The target was the yippee-like protein PJ691.02 from the fission yeast Schizosaccharomyces pombe. Its binding site drew on helices, strands and loops, and combined a patch of aromatic and aliphatic side chains with polar and charged groups.

Target sequence: MGRYYPVHLKSRCYVCAKCKTHLAFKGHLLSHDYRGKNGPACLFKRVENVIEMEPKTEQMSTGRFIVRHIHCCRCHTYIGWKYVSSYEPSQKFKDGHYILEMQDAVLQRDDPEPDDCFIHPPITFLSSSFS

The starting design was a 94-residue minibinder that met this site with helices 1 and 3.

Starting sequence: SKEQKKQIKELMSKFFTVAIKVIDLAEDVEDGGVKDKKKIEEHAKEAAKQFKLLKEYRKELKTFDPKLFPEEDLDDIKNYYEKAKEKLQFLKNQ

Here is the predicted structure of the unmutated complex.
């Protein structure tokens, strides 16, 4: 049993605007018209090649959330956040999903080369204490 | 209005739970975790059933004044509905 990418998902992806590292397949886009810190943002079910920072509580227009800010794993530029936990029950659907800021994550127009694609699950920084 | 906002939050929770169920059923097939043709058909039937519920919840949510929703919530309702519809179509084409 090997990891398997659906063929139609491989045709389009979002890449880091600075270093072109793959960040997400378009097929994992859940929602758009979000607003990030620096402009338009989109919600994704999965992302790749990112570093998740320590959790922080943040107040947003739809409620309070615990988030992990995320950076590109290759060039370390800021690219968005992960919703770790939502305080509002109506917002729980966001838990475990990712915001990419569209200024920092751009849609690649050409199909990616399958043989050269570097894909790594998110790398999560753990807090030294959670008590 | 307070009662309406409570009703909206409850409907939104049901709506998104069902939308995510449709998306997850499709992803089980897309990711190659379900390869048996009969099981793929079972996923498609269940997703269609869940999508029918999703349509009803969307219809109910549309009966409320849009001003009672944060703008982001209205966008999420629209976008999840369209994503779930796309995923159901994917399953039907398998």

All structures and effects on binding described here came from computation rather than measurement. Each design was made from, and compared with, the best one up to that point, called the working design.

## Design 1: N79Q

The replacement N79Q, in helix 3, was computed to be unfavorable. Binder Asn79 had hydrogen-bonded to Ser31 and His32 in a target loop, including the His32 backbone. Glutamine carries the same amide one methylene farther out, which may have spoiled that fit, but the new complex was too uncertain to confirm this.

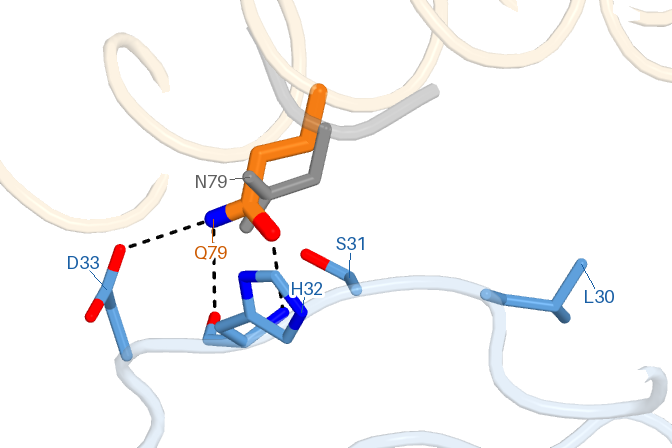
N79Q with target Leu30, Ser31, His32 and Asp33; in the close-ups, the old side chain is gray, the new one orange and the target's residues blue. Throughout, dashed lines are the polar contacts of just the one model drawn; some don't hold up in repeat predictions, and the text doesn't count them.

## Design 2: N79S

Shortening the same side chain by N79S was computed to be slightly unfavorable. Ser79 still touched target Ser31 but made none of the asparagine's hydrogen bonds, probably for lack of reach. Contacts also shifted elsewhere, and a new salt bridge from binder Asp31 to target Lys10 may have offset some of the loss. Asn79 was retained.

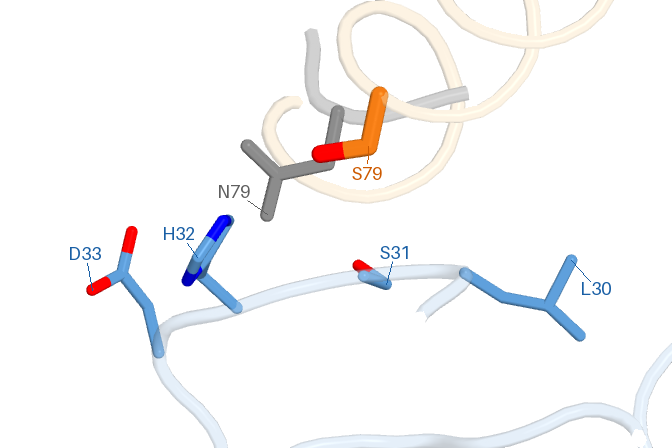
N79S beside target Leu30, Ser31, His32 and Asp33.

## Design 3: Y80Q

Y80Q, in helix 3, was computed to be strongly unfavorable. The binder's tyrosine had rested against target Leu30, Ser31, Leu43 and Phe93, a largely nonpolar surface. A smaller, polar glutamine would presumably cover it poorly, although the variant could not be placed reliably on the target.

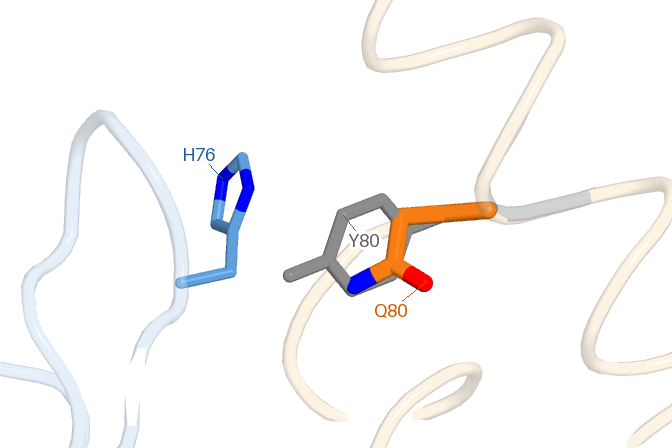
Y80Q with target His76, the old binder overlaid on the new pose.

## Design 4: I23Y

In helix 1, I23Y was computed to be roughly neutral. Binder Ile23 had touched target Leu30 and Lys45, whereas tyrosine touched only Leu30. Nearby, binder Glu30 traded a hydrogen bond to target His8 for a backbone hydrogen bond to target Lys10. Gains and losses apparently balanced, and the working design kept isoleucine.

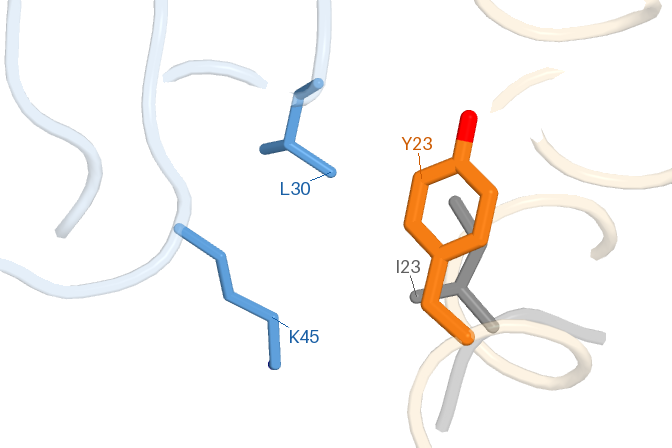
I23Y beside target Leu30 and Lys45.

## Design 5: E72W and N79S

Together, the helix 3 replacements E72W and N79S were computed to be strongly unfavorable, and no dependable binding geometry emerged. Binder Glu72 had lain against target Tyr34 and Thr62, hydrogen-bonding to Thr62 and forming a salt bridge with Lys94. Because N79S alone had cost little, the bulky, uncharged tryptophan probably caused most of the decline, by itself or in concert with the serine.

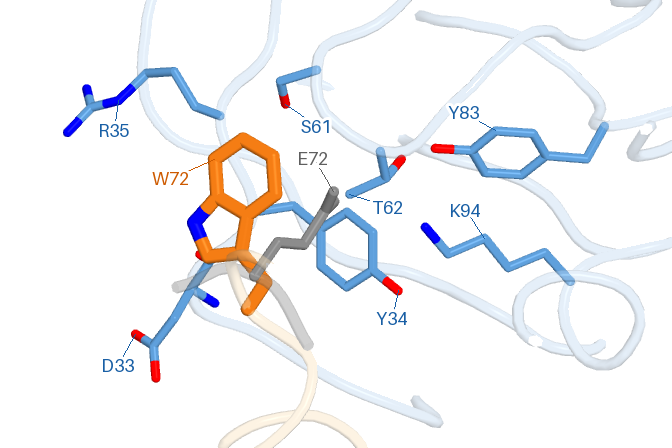
E72W among target residues including Tyr34, Ser61, Thr62 and Lys94.

## Design 6: F16V and K87L

Pairing F16V in helix 1 with K87L in helix 3 was computed to be highly unfavorable. Binder Phe16 had packed against target Phe93, while binder Lys87 had only grazed target Gly27. Loss of the aromatic contact was a plausible cause, but the modelled complex was unreliable and neither replacement was tried alone.

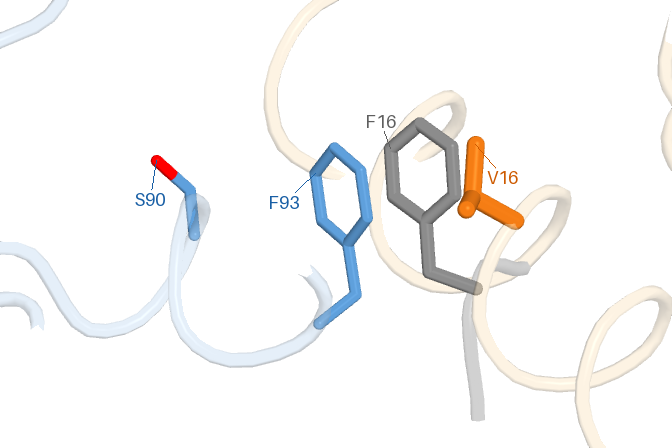
F16V with target Ser90 and Phe93.

## Design 7: D76W

The computed effect of D76W, in helix 3, was strongly unfavorable. Binder Asp76 had hydrogen-bonded to target Ser31 and Tyr34 while fitting against Tyr34 and Phe93. An indole cannot accept hydrogen bonds as a carboxylate does, and it may also have been too large for this space. The variant had no well-defined placement, and the starting sequence remained the working design.

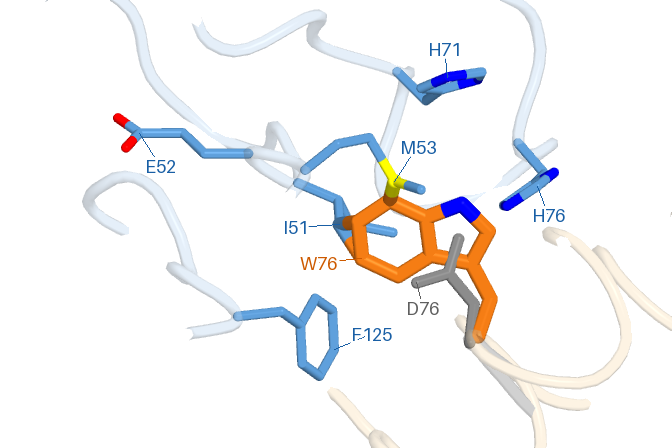
D76W with target Ile51, Glu52, Met53, His71, His76 and Phe125, the old binder overlaid on the new pose.

## Design 8: E27D

E27D, in helix 1, was computed to be strongly favorable and entered the working design. Binder Glu27 had leaned on target Lys45 while forming its salt bridge with Arg46. Aspartate, one methylene shorter, paired with Lys45 instead, and binder Asp31 continued to engage Arg46.

New hydrogen bonds also joined Asp31 to target His28, and binder Lys87 to the backbone of target Gly27. The shorter acid may thus have let both helices settle more snugly while leaving each of the two basic residues with a partner.

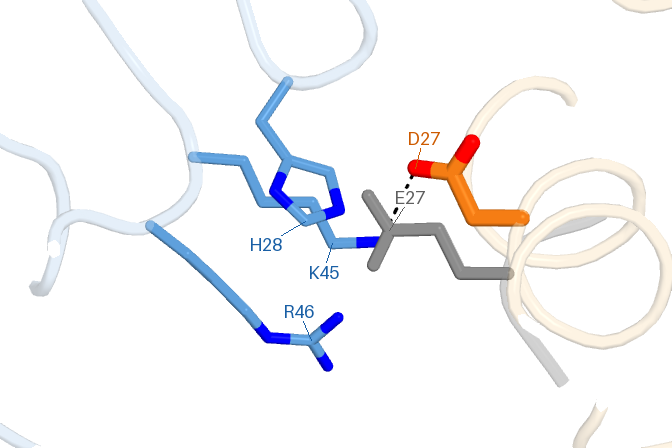
E27D beside target His28, Lys45 and Arg46.

## Design 9: F16K

Introducing a charge into helix 1 by F16K was computed to be highly unfavorable. The replacement removed the ring that had met target Phe93, and the binder's position became uncertain. Burying lysine's charge in a nonpolar contact would be expected to carry a desolvation cost, which may have compounded the loss of packing.

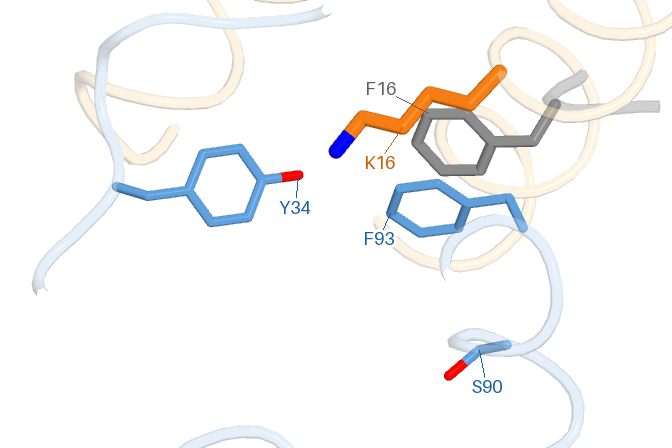
F16K with target Tyr34, Ser90 and Phe93.

## Design 10: D76V and K83F

D76V and K83F, both in helix 3, were jointly computed to be strongly unfavorable. Binder Asp76 had hydrogen-bonded to target Ser31 and Tyr34, and binder Lys83 to the backbone of target Leu29. Neither nonpolar side chain could supply such bonds, a likely reason for the decline. With no trustworthy structure and no test of either replacement alone, their shares stayed unresolved.

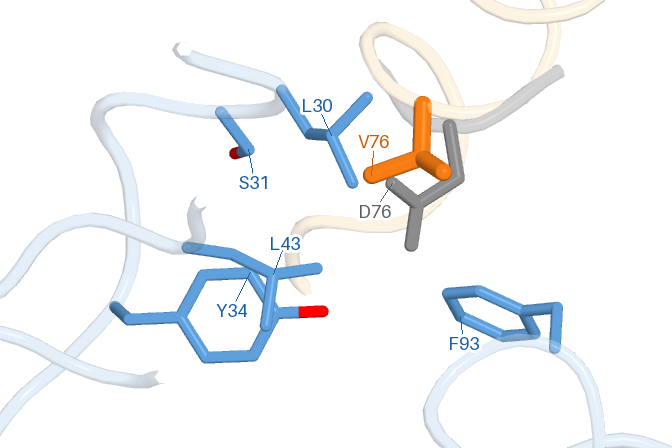
D76V with target Leu30, Ser31, Tyr34, Leu43 and Phe93, the old binder overlaid on the new pose.

## Design 11: S13V

The helix 1 replacement S13V was computed to be favorable, and it joined E27D in the working design. Binder Ser13 had donated a hydrogen bond to the backbone of target Pro89. Valine gave this up and packed against Pro89 and Ser90. Water competes for accessible hydrogen bonds, so nonpolar contact with the proline may have been worth more than the bond it displaced.

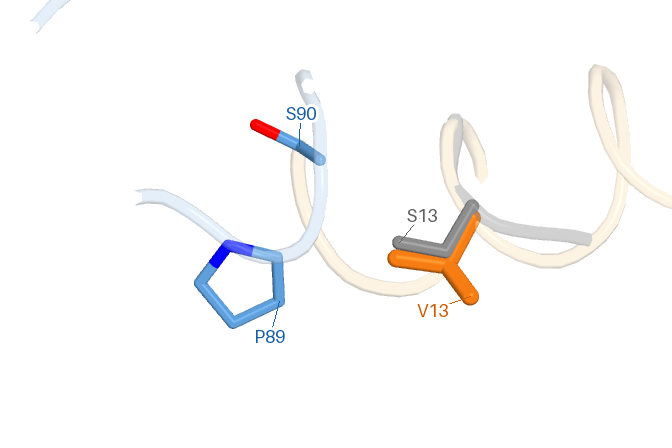
S13V beside target Pro89 and Ser90.

## Design 12: F16Y

Adding a hydroxyl group by F16Y was computed to be strongly unfavorable. Where binder Phe16 had contacted target Phe93, tyrosine gave no credible model of the complex. Taken with the valine and lysine variants, this suggested that the position needed a ring that was nonpolar to its tip. Phenylalanine stayed.

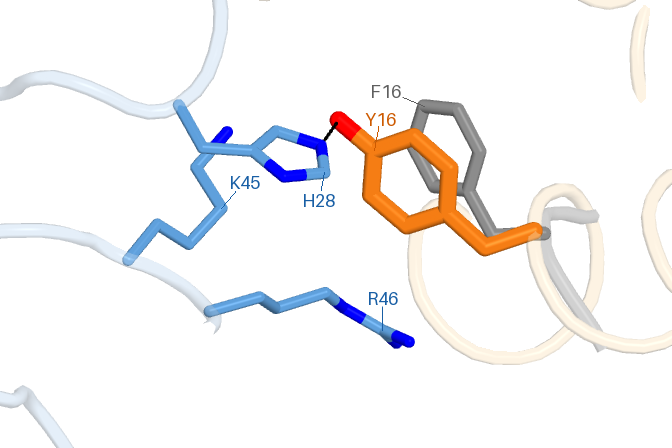
F16Y with target His28, Lys45 and Arg46, the old binder overlaid on the new pose.

## Design 13: I23Y in a new background

Repeated in the presence of Asp27 and Val13, I23Y was computed to be strongly unfavorable. Both isoleucine and tyrosine touched target Leu30, so the local contacts did not explain the result. Elsewhere, binder Val13 lost contact with target Ser90, and the salt bridge from binder Asp31 moved from target Arg46 to Lys10. The larger ring, tolerated earlier, may have disturbed the fit that the intervening replacements had established. It was not kept.

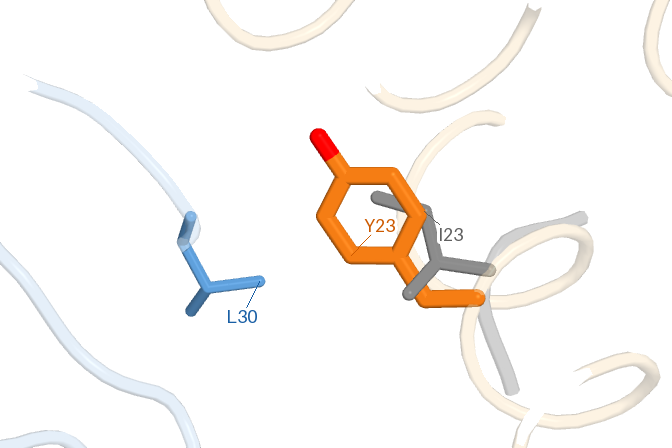
I23Y beside target Leu30.

## Design 14: I20L and Y80F

The combination of I20L in helix 1 and Y80F in helix 3 was computed to be favorable, and both were adopted. Binder Leu20 preserved isoleucine's contact with target Phe93 and also reached His97. Binder Phe80 covered target Leu30, Ser31, Leu43 and Phe93 as tyrosine had, suggesting that the hydroxyl was dispensable. The gain could have come from leucine's added packing, from easier burial of the ring, or from both.

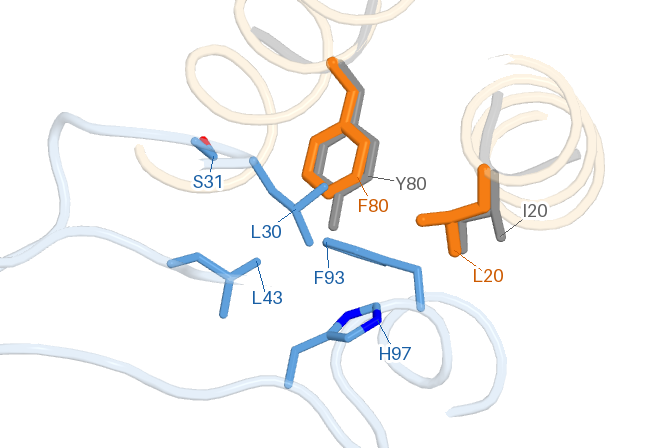
Y80F and I20L with target Leu30, Ser31, Leu43, Phe93 and His97.

## The final design

Design 14, carrying S13V, I20L, E27D and Y80F, was the best overall. It was computed to be far more favorable than the start, and its interface was predicted with confidence.

Final sequence: SKEQKKQIKELMVKFFTVALKVIDLADDVEDGGVKDKKKIEEHAKEAAKQFKLLKEYRKELKTFDPKLFPEEDLDDIKNFYEKAKEKLQFLKNQ

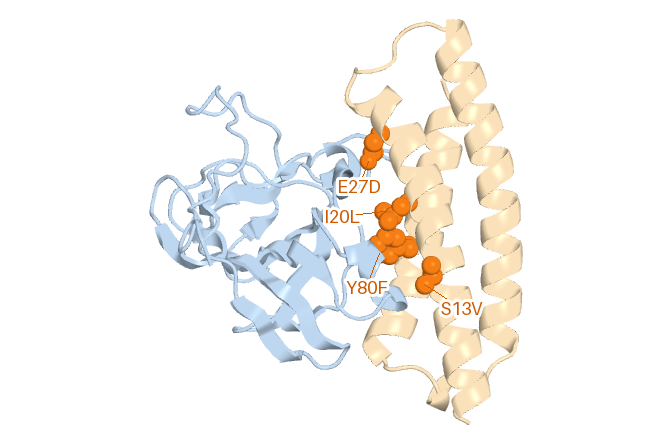
The whole final complex, with the target pale blue, the binder pale orange and side chains that differ from the start as orange spheres.

## What the target preferred

The predictions favored nonpolar binder side chains around target Phe93: phenylalanine at 16, and leucine at 20 together with phenylalanine at 80. Valine at 13 and isoleucine at 23 extended the packing to target Pro89 and Leu30, respectively.

Among polar contacts, they favored side chains of matching charge and length. Binder Asp24 and Asp27 paired with target Lys45, binder Asp31 with target Arg46, and binder Glu72 with target Lys94. Binder Asp76 and Asn79 hydrogen-bonded along the target's Ser31 to Tyr34 segment, while binder Lys83 and Lys87 reached target backbone groups.

The predictions argued against lysine or tyrosine at binder position 16, glutamine at 80, a longer or shorter side chain at 79, and tyrosine at 23 once Val13 and Asp27 were present. Designs that exchanged the acids at 72 or 76 for hydrophobic residues were also strongly disfavored.